Researcher: The target is the restriction endonuclease type IV Mrr domain-containing protein from Methanohalobium evestigatum.

Target sequence: MNITHQNFESMLWKELLQEVENYYKNRGYHVQRIPGIDTGADLLATLEGVEKVSIKICSREFASVSTVHEVSSAKIYYRCDRAEIINTEPFSKEVELLADVIDVKLINRNELGNIVEKY

Starting minibinder: MEEREKEREEEKEIKLKVLKKVEEHYERRAKEYNEILDDDDDDDDDEEELREMFLIYREAFIELYEKLMKKIQ

Modelled complex:
């Protein structure tokens, strides 16, 4: 059974999604998976009385400036306090600049993996 | 002096490029929404939700555009 390039990327994305979901659940957040890409976020993480976070998961492909815009839109749509993008690849200077401007946190999977290892 | 001025020029060029990319993406997405909303279909509930999503998408764009413009100075 051969894994195509697209199927491999989908497996990586699903693994990252599960890893992020587990990270937030282990910290006491209630985590909801958001279907589709129409809203710009993949997960909502809520810590009652503290914060609500919109989260976009990207694998292998670079996040783009449109990704930053879309997760910011999702933040407003879901009335979140902050937005994050979690990616397996480096962020471009353009994405870093825009994310800083609109207060979107950029996290590489390597950073998240270190946090998960606490367990 | 010349090195500092070159660095500032490069930063401004990156910011302007980002502005153009975000604006182009927004314009493309706005055309897609307008094509969907111009449909004569009777399904009003789905249309109102889509309209709300687009208005929020536009609100996010305006905030992003304004903040980036302030930093180009």
């Amino acid at each position: 059974m051969n894994i195509t390039h697209q199927n491999f990327e989908s497996m990586l994305w699903k693994e990252l999604l599960q890893e992020v979901e587990n990270y937030y659940k282990n910290r006491g957040y209630h985590v909801q998976r958001i279907p589709g890409i129409d809203t710009g976020a993949d997960l909502l993480a809520t810590l009652e009385g503290v914060e609500k976070v919109s989260i976009k998961i990207c694998s292998r492909e670079f996040a783009s400036v449109s990704t930053v815009h879309e997760v910011s839109s999702a933040k407003i749509y879901y009335r979140c306090d902050r937005a994050e993008i979690i990616n397996t690849e480096p962020f471009s200077k353009e994405v870093e600049l825009l994310a800083d401007v609109i207060d979107v946190k950029l996290i590489n999977r390597n950073e998240l993996g270190n946090i998960v290892e606490k367990y | 002096m010349e090195e500092r001025e070159k660095e500032r020029e490069e930063e401004k060029e990156i910011k302007l490029k980002v502005l153009k990319k975000v604006e182009e993406h927004y314009e493309r997405r706005a055309k897609e929404y307008n094509e969907i909303l111009d449909d004569d279909d009777d399904d009003d509930d789905d249309e109102e939700e889509l309209r709300e999503m687009f208005l929020i998408y536009r609100e996010a764009f305006i905030e992003l555009y304004e903040k980036l413009m302030k930093k180009i100075q």

Modeller: All structures here are predicted, and the binding outcomes are computed from them rather than measured.

Researcher: In the binder, K21 forms a salt bridge with target E94, R29 forms one with target E70, and Y57 hydrogen-bonds to and rests against target H69. What would you expect from K to E at position 21, R to K at 29 and Y to L at 57?

Modeller: Expect much weaker binding, so the starting design remains the current lead. No reliable pose emerges. Disturbing several polar contacts together may be responsible, but no single mutation can be blamed.

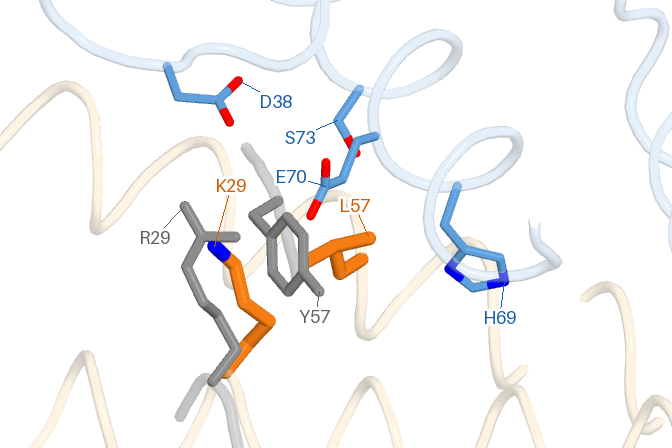
Y to L at 57 and R to K at 29 near target D38, H69, E70 and S73, with old side chains gray, new ones orange and target residues blue. These views use one predicted model apiece and draw its polar contacts as dashes; the text goes by what most predictions agree on, which may be fewer bonds.

Researcher: How would the binder fare with K to I at position 17, Y to R at 26 and I to L at 56? K17 and Y26 graze target E94 and H69 respectively, while I56 lies against target I76 and Y77.

Modeller: Likely far worse than the current lead. The mutant cannot be placed with confidence, so there are no new contacts to explain why.

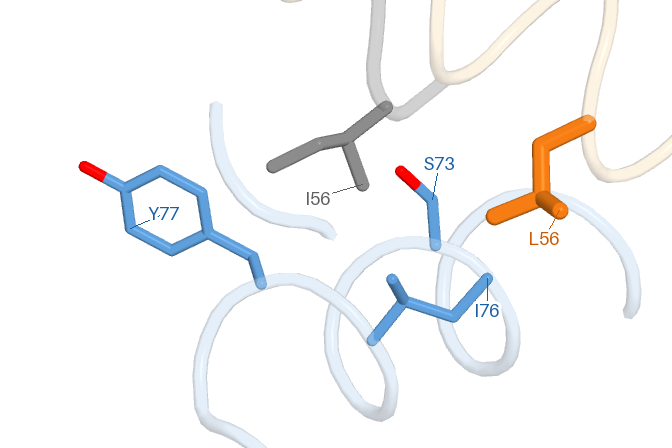
I to L at 56, overlaid on the earlier pose beside target S73, I76 and Y77.

Researcher: Summarise the consequence of K to V at position 17, Y to L at 57 and A to S at 60. The old residues respectively graze target E94, bond to H69 and sit against S73.

Modeller: Greatly reduced binding is predicted. The pose is uncertain, which leaves the cause open.

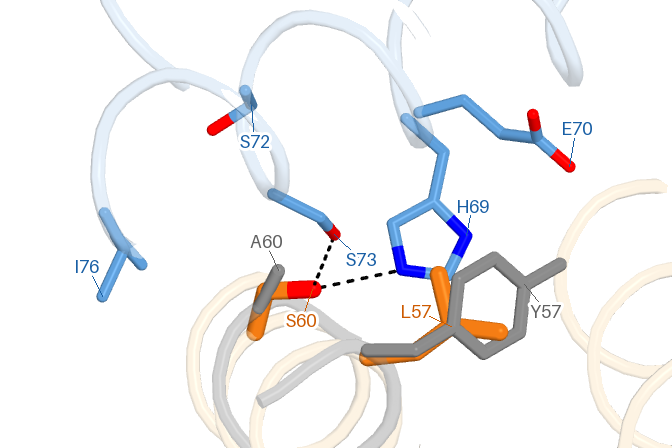
Y to L at 57 and A to S at 60 near target H69, S72 and S73.

Researcher: What would you expect from K to S at position 21, L to R at 64 and L to T at 68? K21 pairs with target E94, L64 contacts target H69 and L98, and L68 meets target V101.

Modeller: Expect weaker binding. The binder shifts: S21 hydrogen-bonds to target H69, R64 pairs with target D100, and T68 has no stable partner. The salt bridges to target E94 and E70 disappear. The new polar contacts probably cannot repay those losses and the missing leucine packing.

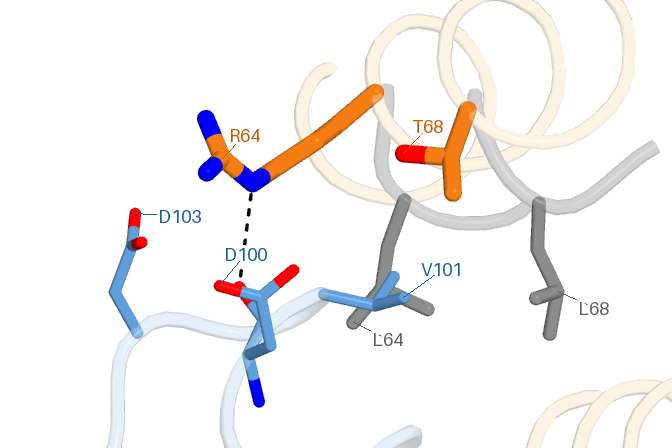
L to R at 64 and L to T at 68 near target D100, V101 and D103, with the old binder overlaid on the new pose.

Researcher: How would R to K at position 29, I to A at 56 and L to S at 64 fare? R29 pairs with target E70, I56 contacts target I76 and Y77, and L64 meets target H69 and L98.

Modeller: Likely better, and this mutant becomes the current lead. A56 keeps both partners, while K29 and S64 only brush the target. Smaller side chains may let the helices settle more comfortably, though the contacts do not clearly explain the gain.

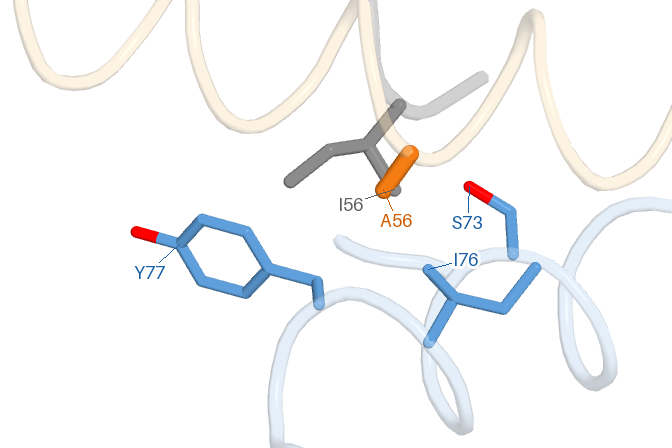
I to A at 56 beside target S73, I76 and Y77.

Researcher: Summarise the effect of K to L at position 17, E to K at 59 and A to G at 60. K17 brushes target E94, E59 leans on target I76, and A60 sits against target S72 and S73.

Modeller: Sharply reduced predicted binding, with no dependable pose. Glycine removes a packing methyl group and may loosen the second helix, but the other mutations could contribute.

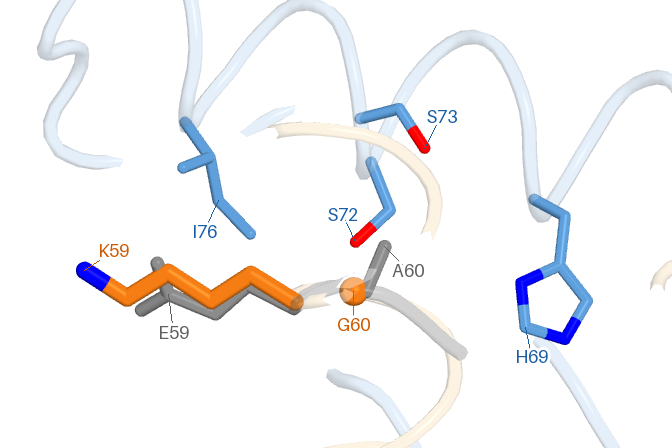
A to G at 60 and E to K at 59 near target S72, S73 and I76.

Researcher: What would you expect from E to R at position 52, A to L at 60 and E to A at 63? E52 touches target Y77, A60 the two target serines, and E63 target I102.

Modeller: Expect much weaker binding. No convincing complex forms in the prediction. Leucine may be too bulky where alanine fits against the serines, although its effect is not isolated.

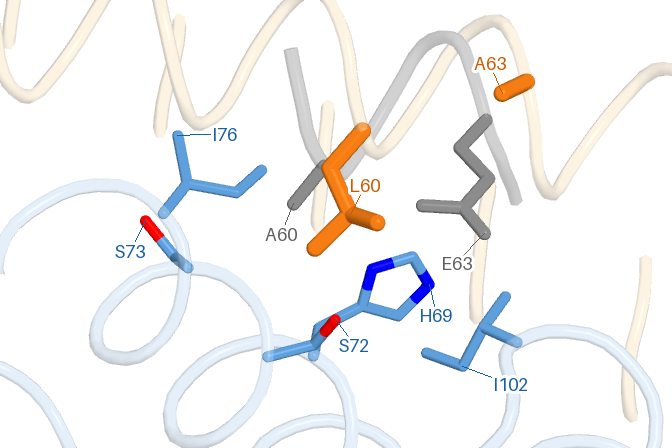
A to L at 60 and E to A at 63 near target S72, S73 and I102.

Researcher: How would K to A at position 15, K to E at 21 and E to I at 59 fare? K15 contacts target L97, K21 touches target V65 and pairs with E94, and E59 meets target I76.

Modeller: Likely better, making this the current lead. E21 keeps target V65 without the salt bridge, and I59 keeps target I76. A15 only skims target L97, but binder E11 and I14 now reach it. Isoleucine plausibly suits the nonpolar I76 better than glutamate does, and the first helix's repacking may help too.

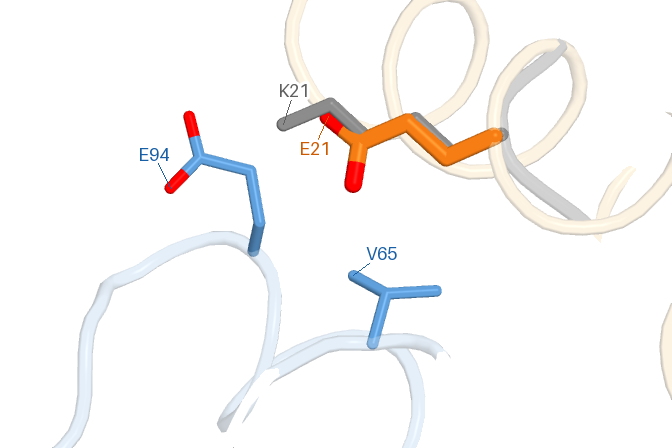
K to E at 21 beside target V65 and E94.

Researcher: Summarise the consequence of I to E at position 14, K to Y at 17 and V to F at 18. I14 covers target K93, E94 and L97, K17 now forms a salt bridge with E94, and V18 nestles among target V65, E94 and L98.

Modeller: Greatly reduced binding is predicted. E14 hardly reaches target L97, Y17 replaces the salt bridge with a hydrogen bond, and F18 trades target V65 for L97. This patch probably depends on well-fitted aliphatic side chains with a charge pair alongside.

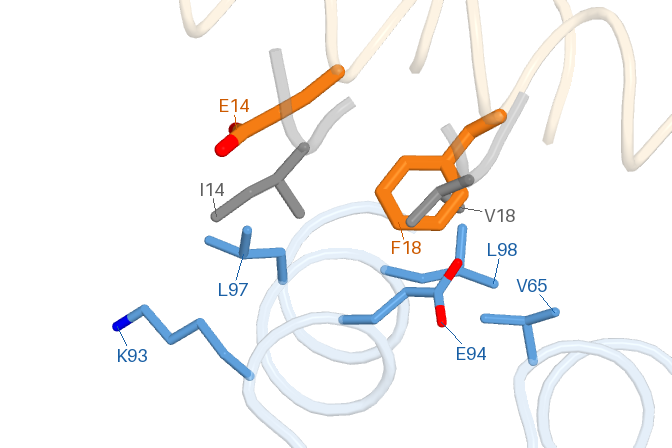
V to F at 18 and I to E at 14 among target V65, K93, E94, L97 and L98.

Researcher: What would you expect from E to P at position 49, M to F at 53 and E to S at 63? E49 hydrogen-bonds to target Y77, M53 rests on that ring, and E63 touches target I102.

Modeller: Expect roughly unchanged binding, so the current lead stays. F53 reaches target T39 as well as Y77, but P49 loses the hydrogen bond and S63 has no lasting contact. Gains and losses may cancel.

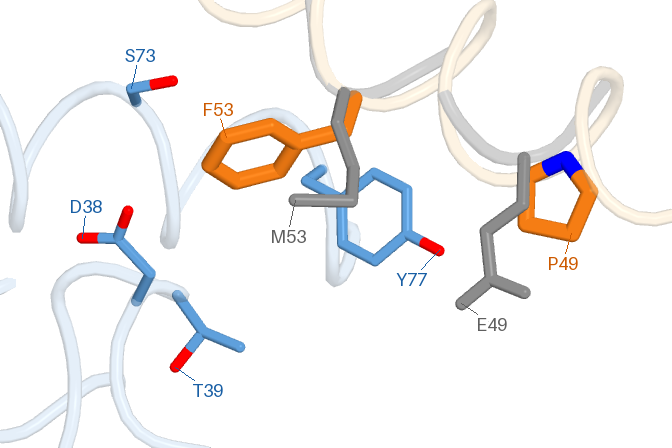
M to F at 53 and E to P at 49 near target T39 and Y77.

Researcher: How would L to R at position 16, M to F at 53 and Y to L at 57 fare? L16 has no regular target partner, M53 meets target Y77, and Y57 contacts target H69 and S73.

Modeller: Likely better, and this becomes the current lead. F53 spans target T39 and Y77, L57 keeps both partners and a backbone hydrogen bond to S73, and R16 stays off the interface. Binder A15 and L68 gain packing against target L97 and L98 respectively. The aromatic ring may help, though credit cannot be divided. Leucine at 57 also appeared in two poorly rated mutants, so context seems to matter.

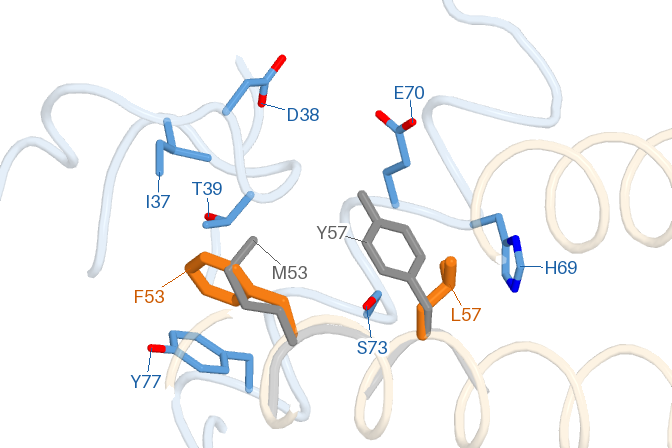
Y to L at 57 and M to F at 53 near target T39, H69, S73 and Y77.

Researcher: Summarise the effect of E to F at position 11, A to L at 15 and E to R at 49. E11 now just grazes target L97, A15 sits against it, and E49 brushes target Y77.

Modeller: Reduced predicted binding. F11 and L15 both contact target L97, and R49 stays marginal, but binder E10 loses its salt bridge to target K93. Extra bulk may nudge the first helix out of place.

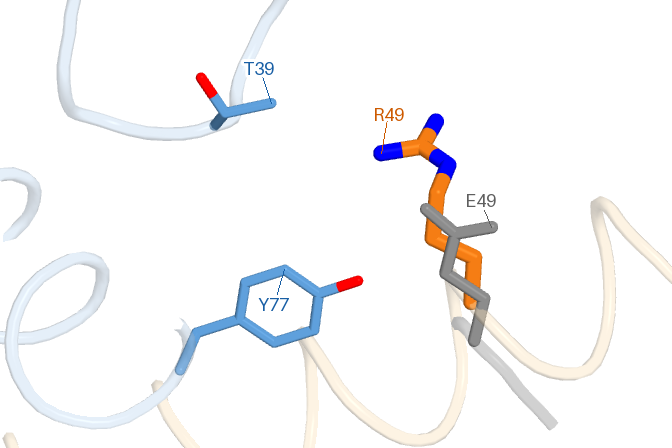
E to R at 49 near target T39 and Y77.

Researcher: What would you expect from E to A at position 24, A to S at 60 and K to L at 71? E24 has no consistent contact, A60 meets target S72 and S73, and K71 touches target V101.

Modeller: Expect about the same binding, with no change of lead. S60 keeps that packing and hydrogen-bonds to target S72 and the H69 backbone. L71 moves to target L97, and A24 remains uninvolved. Serine seems small enough to fit, but its bonds may only repay the cost of shedding water.

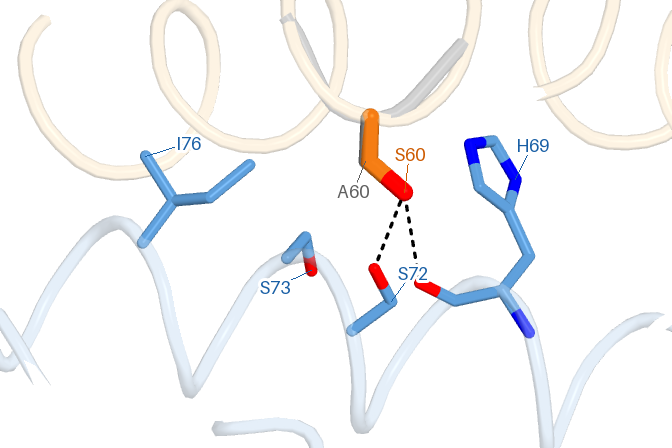
A to S at 60 among target H69, S72, S73 and I76.

Researcher: How would A to Y at position 15, K to Y at 29 and E to I at 52 fare? The old residues respectively contact target L97, skim E70 and lean on Y77.

Modeller: Likely worse than the current lead. Y15 reaches target L97 and V101, Y29 hardly engages, and I52 keeps target Y77. Binder E10 and I14 both lose target K93, again suggesting that bulk at 15 displaces the helix.

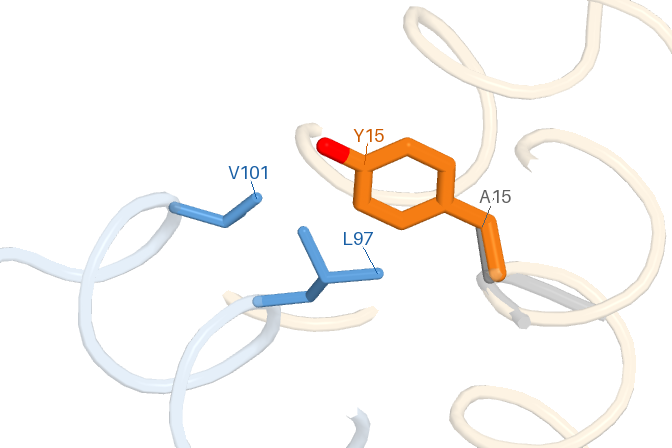
A to Y at 15 beside target L97 and V101.

Researcher: Summarise the consequence of E to A at position 49, I to R at 59 and F to L at 61. E49 brushes target Y77, I59 contacts target I76, and F61 lies against target H69 with a backbone hydrogen bond.

Modeller: Reduced binding is predicted. Each keeps its neighbour, but L61 lacks that bond. Binder H25 loses its hydrogen bonds to target H69 and E70, although binder S64 gains one to H69. The disturbed network, or a charge beside nonpolar I76, could explain the drop.

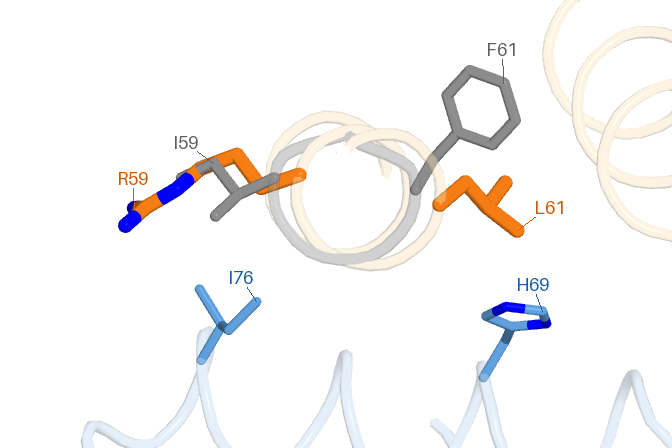
F to L at 61 and I to R at 59 beside target H69 and I76.

Researcher: What would you expect from V to I at position 18, E to G at 52 and Y to V at 65? V18 contacts target V65, E94 and L98, E52 meets target Y77, and binder Y65 has no stable target contact.

Modeller: Expect weaker binding. I18 adds target L97, G52 nearly loses target Y77, and binder V65 stays uninvolved. Binder E10, A15 and L57 each lose a contact. Crowding at 18 or a glycine-softened helix may be responsible.

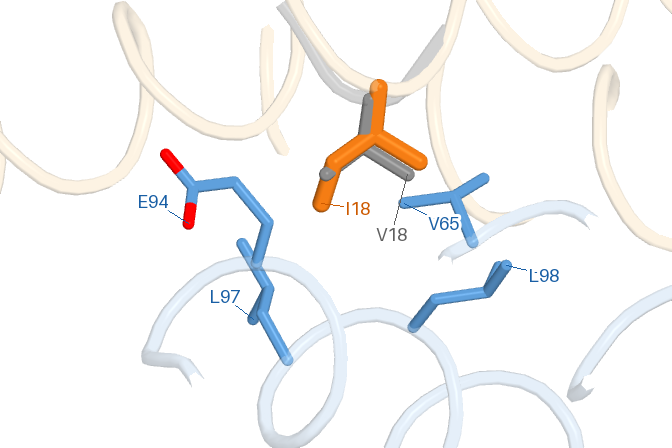
V to I at 18 among target V65, E94, L97 and L98.

Researcher: How would E to I at position 11, E to K at 13 and L to K at 55 fare? E11 grazes target L97, and the others make no lasting target contact.

Modeller: Likely on par with the current lead, which is kept. I11 still only grazes target L97, and neither lysine engages. Binder E10 loses its salt bridge, perhaps offset by new packing from binder V22 and H25.

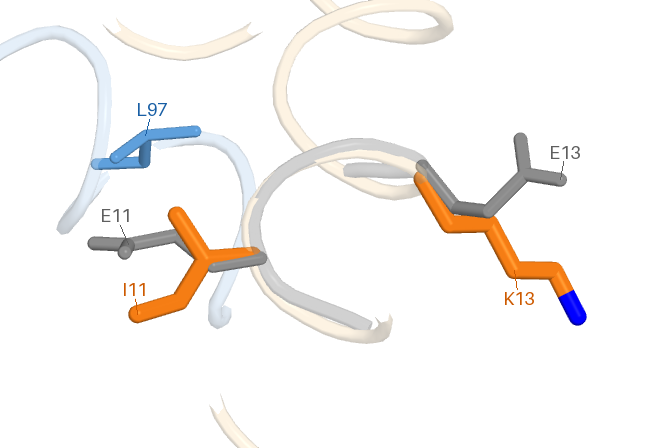
E to I at 11 and E to K at 13, with target L97.

Researcher: Which design comes out best overall?

Modeller: The current lead, predicted to bind far better than the start, with a confidently modelled interface. It carries A15, R16, E21, K29, F53, A56, L57, I59 and S64.

Final sequence: MEEREKEREEEKEIARKVLKEVEEHYERKAKEYNEILDDDDDDDDDEEELREFFLALRIAFIESYEKLMKKIQ

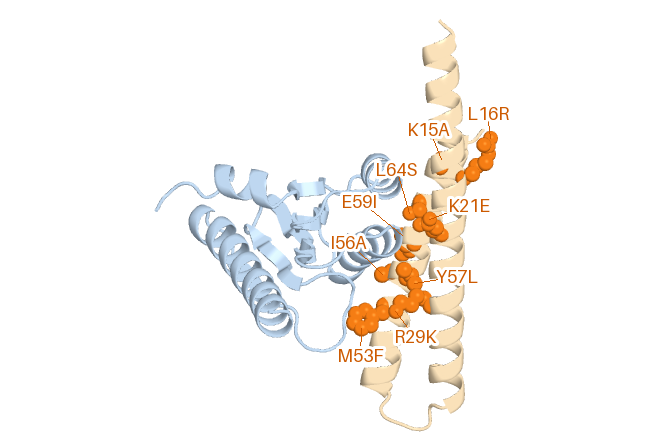
The final complex, with the target pale blue, the binder pale orange and side chains that differ from the start as orange spheres.

Researcher: What does this target want from a binder?

Modeller: On the first helix, the predictions favor aliphatic I14 and V18 and a small A15 against the target patch of V65, L97 and L98. Around them, binder E10 and K17 pair with target K93 and E94, and binder H25 hydrogen-bonds to target H69 and E70.

On the second helix, they favor aromatic F53 against target T39 and Y77, small A56 and nonpolar I59 by target I76, and hydrophobic L57 and F61 around target H69. Position 60 suits alanine, or serine in the right background, and L68 adds packing against target L98.

They argue against bulk at binder positions 15, 18 and 60, glycine in the second helix, glutamate at 14 and arginine at 64. Because the mutations came in groups, each preference is an inference that may depend on its neighbours.